Side-chain changes in a minibinder against a Methylococcaceae S30EA protein

An arginine projects from a helix of the target, next to an exposed strand edge. Together they mark the binding site on the putative sigma 54 modulation protein/30S ribosomal protein S30EA from Methylococcaceae. All structures and outcomes here are computational predictions, with no experimental measurement behind them.

Target sequence, possibly one domain of the protein: MIIDIQARNFSLTEALRGYVVKRINSALTGNNDYIQRIVVRLSDVNGPKGGIDKRCHIQVVIPHQPDVVIDDVECNLYAAVDIAANRAGCTVSRHVAKYRRHNRSMRSFDSSMSPV

Starting minibinder, 86 residues: MTLEEFFDEFRRRMEEARRRRGLERARLRARLVVFENGFIAFSLEVDEDGDTYTSAIAFKAADLDDDIFRSIIRTFIRMLDEIARR

In silico complex, binder last:
């Protein structure tokens, strides 16, 4: 599993890097075999006005399928990472479960008709 | 190659890429980060004229090979290309 972490307009601290890796691994490691790359983009979208201004954008690249894209904005960057990672994990798991159901049906049929 | 050799080569290639792209005012800071869960990261921070760009690519240390290393290099080179076009 490759996790690409990008940050704009602030330094990516060691603590934040570790937190992102930990949360992404925790949310997605169960589906690692289906994932080519995970791109996490962190930014501060509102500048000096503050408020809800910390963005976490997660793109999960799955071979031969549309990317799973999650985008969350919170007032706290760790909260944005938490929420986005959880949503990415849930979305990927639903996608994989659908793929497994289809493949079980097709693989059983293929095995009886066209063994490889 | 060892992890240290891969990281040394990473640093060398990033500095060479900076020079080739004419990023004379850019300061590059490369870091090797080791996590407790078997992940490591190559990290690059680029400071240019008050703007900061950071990318870190994390992967399991056991998976490091020439293919992953080339992928890492391409990703960071793309970042430098984007900065140079600004």
């Amino acid at each position: 599993m490759i996790i690409d972490i990008q940050a704009r307009n602030f330094s990516l601290t060691e603590a934040l890097r570790g937190y992102v890796v930990k949360r992404i691994n925790s949310a997605l490691t169960g589906n690692n075999d289906y994932i080519q790359r995970i791109v996490v983009r962190l930014s501060d979208v509102n500048g000096p006005k503050g408020g809800i201004d910390k963005r976490c954008h997660i793109q999960v690249v799955i071979p031969h399928q549309p990317d799973v894209v999650i985008d969350d904005v919170e007032c706290n960057l760790y909260a944005a990472v938490d929420i986005a990672a959880n949503r990415a994990g849930c979305t990927v798991s639903r996608h994989v479960a659908k793929y497994r159901r289809h493949n079980r049906s097709m693989r059983s049929f293929d095995s009886s008709m066209s063994p490889v | 190659m060892t992890l240290e050799e891969f990281f040394d080569e990473f640093r060398r290639r990033m500095e060479e890429a900076r020079r080739r792209r004419g990023l004379e005012r850019a300061r590059l800071r490369a870091r090797l980060v080791v996590f407790e869960n078997g992940f490591i990261a190559f990290s690059l921070e680029v400071d240019e004229d008050g703007d900061t760009y950071t990318s870190a690519i994390a992967f399991k240390a056991a998976d490091l090979d020439d293919d992953i290393f080339r992928s890492i290099i391409r990703t960071f080179i793309r970042m430098l290309d984007e900065i140079a076009r600004r």

In the starting design, the binder's third strand pairs with the target backbone at Ile3, Ile5, Ala7 and Asn9. Binder Phe35 and Phe39 lie against the target helix that carries the arginine, Arg17. Each variant is made from and compared with the current lead, initially the starting design.

(1) With Tyr53→Trp and Ile57→Leu, both on the binder's third strand, the variant ranks higher. Trp53 rests against target Arg8 as the tyrosine did, while Leu57 keeps the contact with target Asp4 and also reaches Ile2. Binder Asp51 gains a hydrogen bond to target Asn9. A broader ring against the arginine or the added nonpolar contact could account for the gain. This variant becomes the current lead.

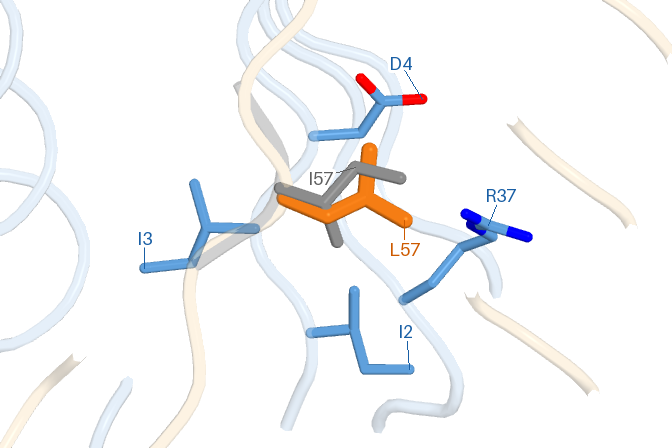
Binder Ile57→Leu beside target Ile2, Ile3, Asp4 and Arg37, with the old side chain gray, the new one orange and target residues blue. The close-ups each come from a single predicted structure, whose polar contacts are dashed; some don't hold up in repeat predictions, and the text doesn't count them.

(2) Arg31→Ile in the first strand and Ser55→Leu in the third give a variant that ranks far lower. Ile31 removes a positive charge near target Arg17 but makes no lasting contact. Leu55 lies against target Gln6 and cannot form the serine's hydrogen bond to Asp4; binder Asp51 also loses its bond to target Asn9. Leaving the aspartate without this polar partner is a plausible cost. Neither change is kept.

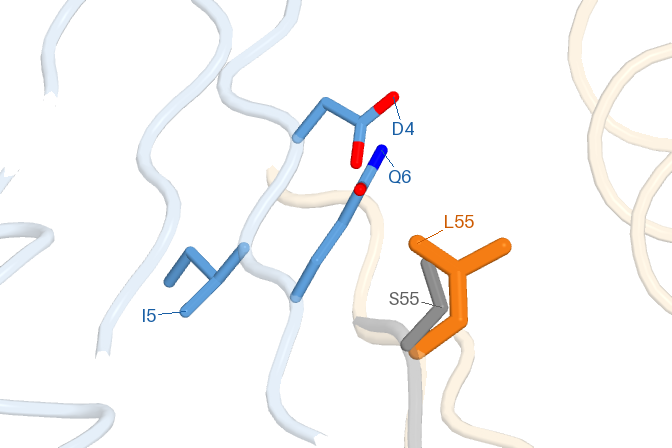
Binder Ser55→Leu with target Asp4, Ile5 and Gln6.

(3) The combination of Val33→Glu, Phe39→Trp and Thr75→Ser ranks higher. On the first strand, Val33 only grazes target Arg17, whereas Glu33 lies along it and forms a salt bridge, despite the nearby negative charge of target Glu14. On the second strand, the larger Trp39 keeps target Val21 and Asn25 and extends to Met1 and Ile3. Ser75, in the second helix, preserves the hydrogen bond to target Arg37. Charge pairing and wider coverage may both help, and all three changes carry forward.

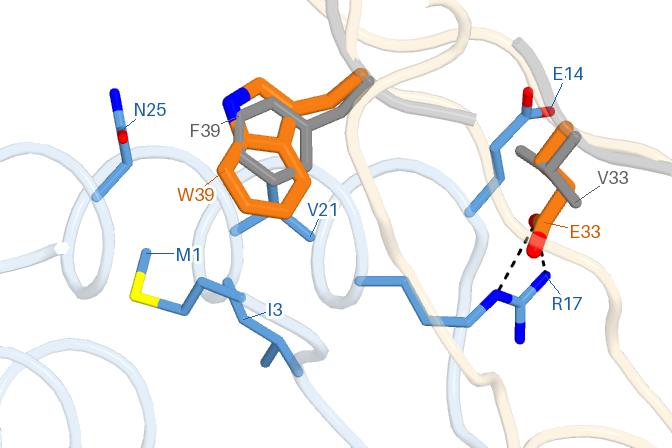
Binder Phe39→Trp and Val33→Glu with target Met1, Ile3, Glu14, Arg17, Val21 and Asn25.

(4) Thr54→Met, Leu57→His and Ser71→Leu leave the rank about level. Met54 retains the backbone bond to target Ala7 and the contact with Leu12. His57 gives up target Ile2 but adds a hydrogen bond to Asp4. In the binder's second helix, Leu71 only brushes Ile2, and positions 71 and 75 both lose their bonds to target Arg37. Gains and losses may cancel, and the current lead stays.

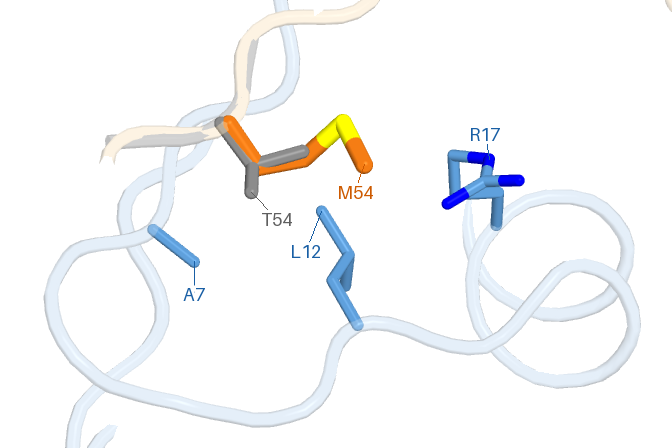
Binder Thr54→Met near target Ala7, Leu12 and Arg17.

(5) Carrying Glu33→Arg and Ala56→Lys, the next variant ranks far lower and is dropped. In the current lead, Glu33 pairs with target Arg17, and Ala56 sits against that arginine while its backbone bonds to target Ile5. The variant cannot be placed reliably on the target, so its contacts are unknown. Long, positive side chains here would be expected to repel and crowd Arg17.

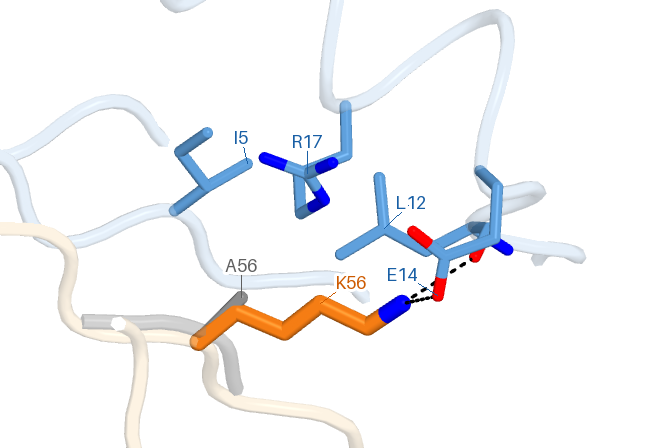
Binder Ala56→Lys with target Ile5, Leu12, Glu14 and Arg17.

(6) Ser55→Tyr with Phe59→Gln, both in the third strand, ranks far lower. Tyr55 still hydrogen-bonds to target Asp4 and adds packing against Asp4 and Gln6, while Gln59, like the phenylalanine, hardly meets the target's N-terminus. Elsewhere, binder Asp51, Leu57 and Ser71 lose their respective contacts with target Asn9, Ile2 and Arg37. The rigid ring may unsettle its neighbours, or losing Phe59 may weaken the binder's own packing. Both changes are discarded.

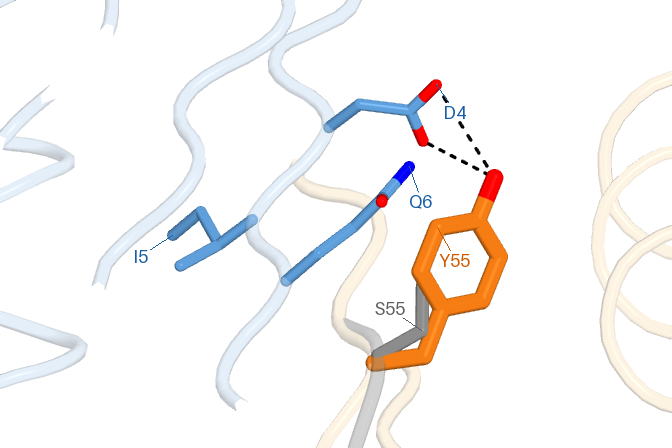
Binder Ser55→Tyr opposite target Asp4, Ile5 and Gln6.

(7) Glu33→Val, Trp53→Tyr and Ser75→Thr restore three starting residues, and the variant ranks far lower. Val33 forfeits the salt bridge and most of the contact with target Arg17. Tyr53 stays against target Arg8 and even adds a hydrogen bond, and Thr75 keeps the bond to target Arg37. Position 33 is thus the likeliest source of the drop, although it is not tested alone. The current lead stands.

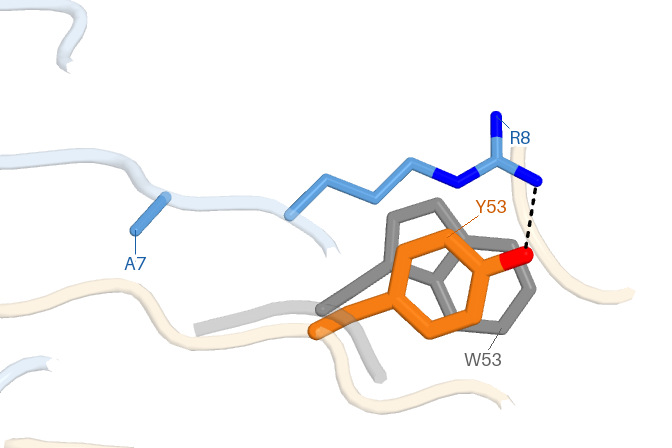
Binder Trp53→Tyr beside target Ala7 and Arg8.

(8) After Phe35→Tyr, Leu57→Tyr and Ser71→Val, the design ranks lower. The tyrosines touch the same target residues as their predecessors: Arg17, Gly18 and Val21 from position 35, and Ile2 and Asp4 from position 57. Binder Glu33 now meets target Glu14, while positions 71 and 75 lose their bonds to target Arg37. Variant 4 tolerates that same loss, so the tyrosines' extra bulk or hydroxyl groups may contribute. None of the changes is retained.

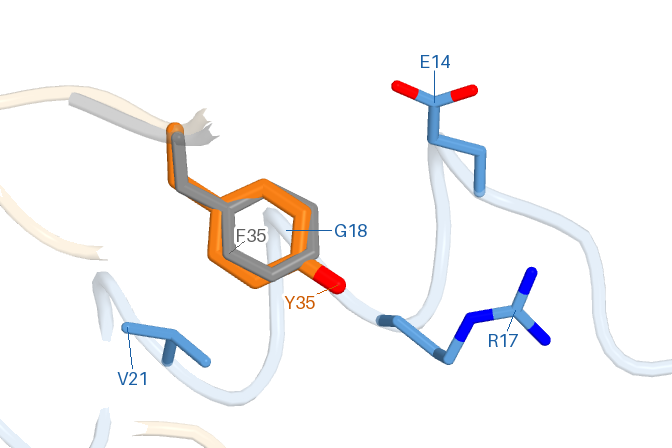
Binder Phe35→Tyr with target Glu14, Arg17, Gly18 and Val21.

(9) A variant with Glu33→Asn, Thr52→Gln and Phe59→Ile ranks about the same. Asn33 replaces the salt bridge to target Arg17 with a hydrogen bond, suggesting that a neutral polar partner can serve. Gln52 keeps the backbone bonds to target Asn9. Ile59 takes over target Ile2 from binder Leu57. Target Arg37 loses its bond to binder Ser71 and now has the like charge of binder Arg78 nearby. The current lead is unchanged.

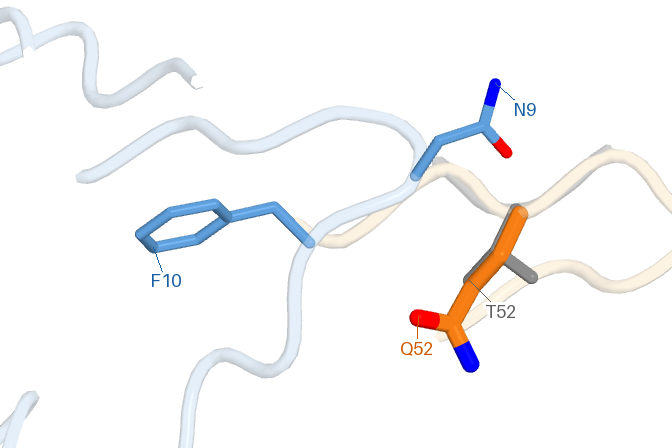
Binder Thr52→Gln next to target Asn9 and Phe10.

(10) Thr54→Ser and Ser55→Arg, adjacent on the third strand, together rank higher. Ser54 preserves the contacts with target Ala7 and Leu12. Arg55 turns the hydrogen bond with target Asp4 into a salt bridge and lies along Gln6, though it approaches the positive Arg37. Binder Glu33 gains contact with target Glu14, and binder Leu57 loses target Ile2. Unlike leucine or tyrosine, arginine offers Asp4 an opposite charge on a flexible chain, which may explain the gain. Both changes enter the current lead.

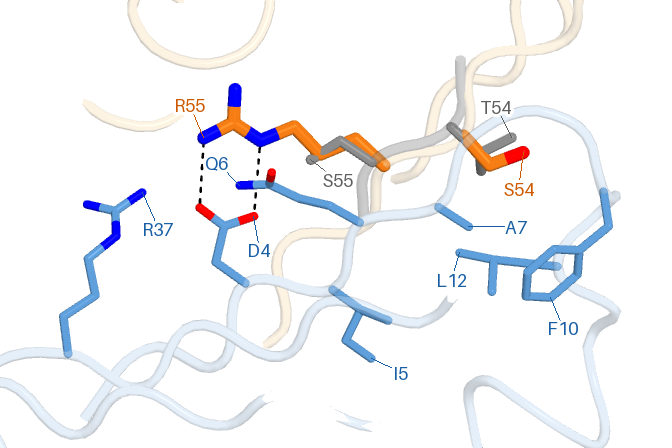
Binder Thr54→Ser and Ser55→Arg with target Asp4, Gln6, Ala7, Leu12 and Arg37.

(11) With Phe35→Ile and the loop change Asn37→Asp, the rank is essentially unchanged. The smaller Ile35 holds target Val21 but no longer reaches Arg17 or Gly18. Asp37 loses a marginal contact with target Asn25, which also loses a hydrogen bond from binder Trp39, while binder Leu57 regains target Ile2. Nonpolar contact with Val21 may be enough at position 35. The variant is not adopted.

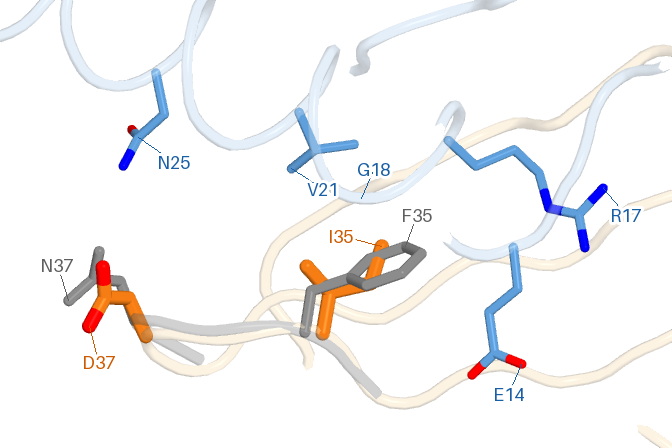
Binder Phe35→Ile and Asn37→Asp with target Arg17, Gly18, Val21 and Asn25.

(12) Ser43→Ala in the second strand, paired with Thr52→Ala, ranks on a par with the current lead, which stays. Position 43 remains at the fringe of target Arg17. Ala52 keeps the bonds to target Asn9, as these use the binder's backbone. Binder Arg31 and Glu45 gain salt bridges to target Glu14 and Arg17, respectively, and binder Leu57 recovers target Ile2. The contacts do not explain why these additions bring no benefit.

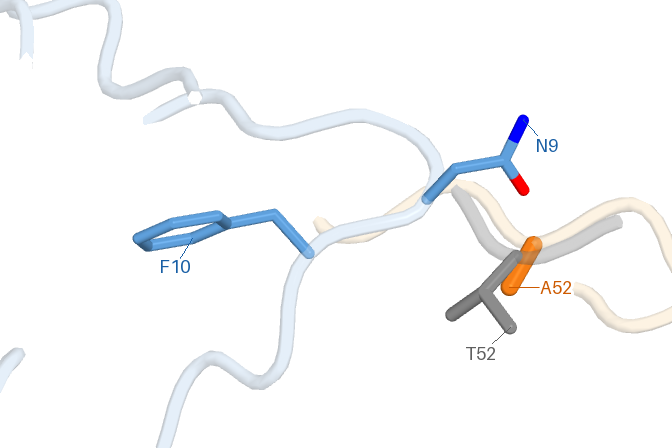
Binder Thr52→Ala beside target Asn9 and Phe10.

(13) At the same positions, Ser43→Thr and Thr52→Val make no clear difference to the rank. Thr43, with its extra methyl group, makes fuller contact with target Arg17, and Val52 maintains the backbone bonds to target Asn9. The hydroxyl at position 52 again appears dispensable. Neither change carries forward.

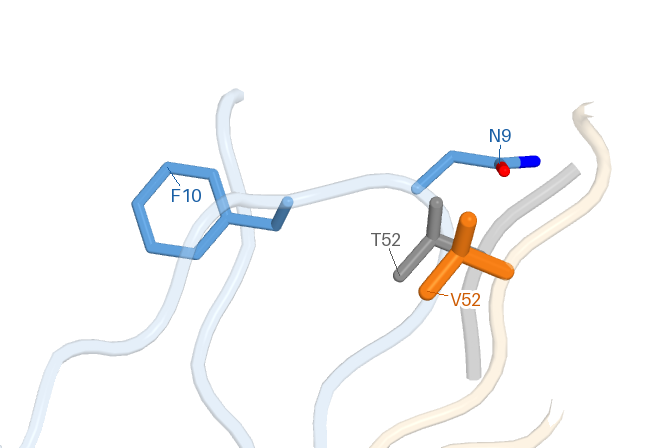
Binder Thr52→Val with target Asn9 and Phe10.

(14) Trp39→Phe, Thr52→Asn and Ser54→Thr yield a similar rank, and the current lead remains. Phe39 covers target Ile3, Val21 and Asn25 but lacks the tryptophan's reach to Met1 and its hydrogen bond to Asn25. Positions 52 and 54 keep their contacts. Binder Leu57 regains target Ile2, while binder Glu33 and Ala56 lose packing against target Glu14 and Arg17, respectively. Neither Trp39 nor Ser54 seems essential, which indirectly supports a role for Arg55 in variant 10.

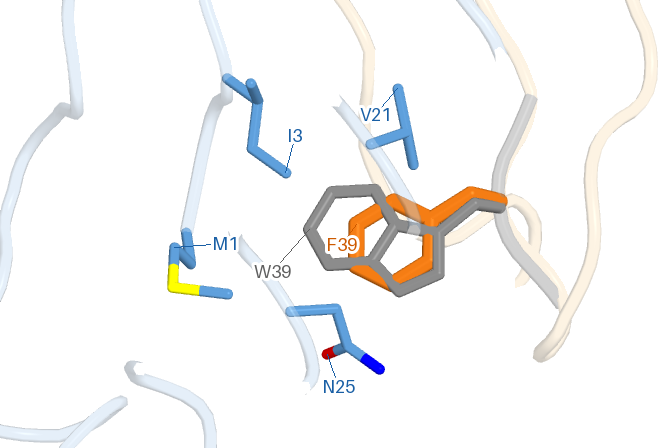
Binder Trp39→Phe among target Met1, Ile3, Val21 and Asn25.

(15) Combining Phe35→Ile, Asn37→Gly and Phe59→Leu leaves the rank much as it is. Ile35 loses target Arg17 but here retains both Gly18 and Val21. Gly37 has no steady contact, and binder Trp39 loses its hydrogen bond to target Asn25. Leu59, like Phe59, only skims target Met1 and Ile2. Positions 37 and 59 appear peripheral to the interface, and the changes are set aside.

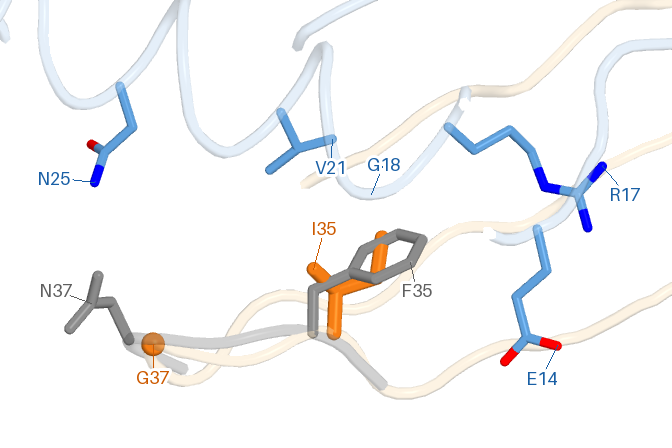
Binder Phe35→Ile and Asn37→Gly near target Arg17, Gly18, Val21 and Asn25.

(16) The variant bearing Asp8→Ala, Glu33→Asp and Phe35→Leu ranks about level and is not adopted. Binder position 8, in the first helix, has no stable target contact before or after. The shorter Asp33 loses packing against target Glu14 and Arg17 but keeps the salt bridge to Arg17. Leu35 retains only target Val21. The charge pair and this nonpolar contact may be what matters most at these positions.

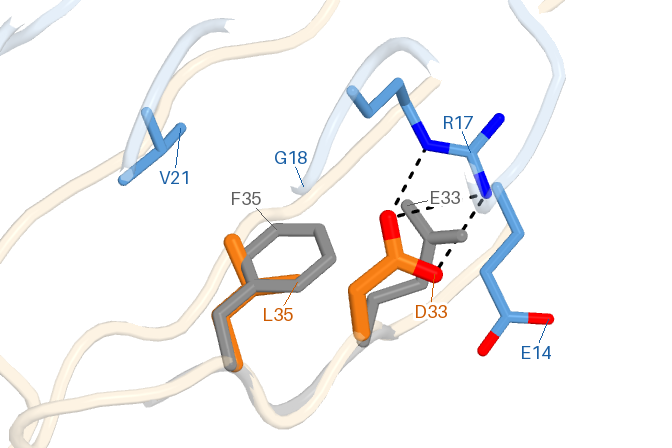
Binder Phe35→Leu and Glu33→Asp with target Glu14, Arg17, Gly18 and Val21.

The best design overall is variant 10, which ranks far higher than the start and has a confidently predicted interface. It carries Val33→Glu, Phe39→Trp, Tyr53→Trp, Thr54→Ser, Ser55→Arg, Ile57→Leu and Thr75→Ser.

Final sequence: MTLEEFFDEFRRRMEEARRRRGLERARLRARLEVFENGWIAFSLEVDEDGDTWSRALAFKAADLDDDIFRSIIRSFIRMLDEIARR

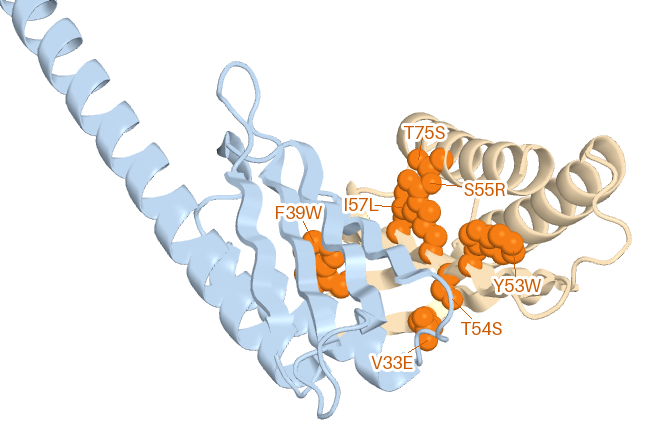
The final complex, with the target pale blue, the binder pale orange and side chains that differ from the start as orange spheres.

The predictions favor a binder that pairs with the target's strand edge through the backbone of positions 52, 54, 56 and 58 and complements the nearby charges. Binder position 33 suits a partner for target Arg17: glutamate, with aspartate or asparagine comparable in the combinations tried. Position 55 suits arginine, facing target Asp4. Because changes always come in groups, these assignments are inferences.

Predicted binding also favors nonpolar cover for target Val21, from phenylalanine, isoleucine or leucine at binder position 35 and tryptophan or phenylalanine at 39. The best design places Trp53 against target Arg8 and Ser75 within hydrogen-bonding reach of target Arg37, while positions 52 and 54 accept varied side chains. The lower-ranking variants argue against valine at 33, positive charges at 33 and 56, leucine or tyrosine at 55 and, less certainly, tyrosines at 35 and 57.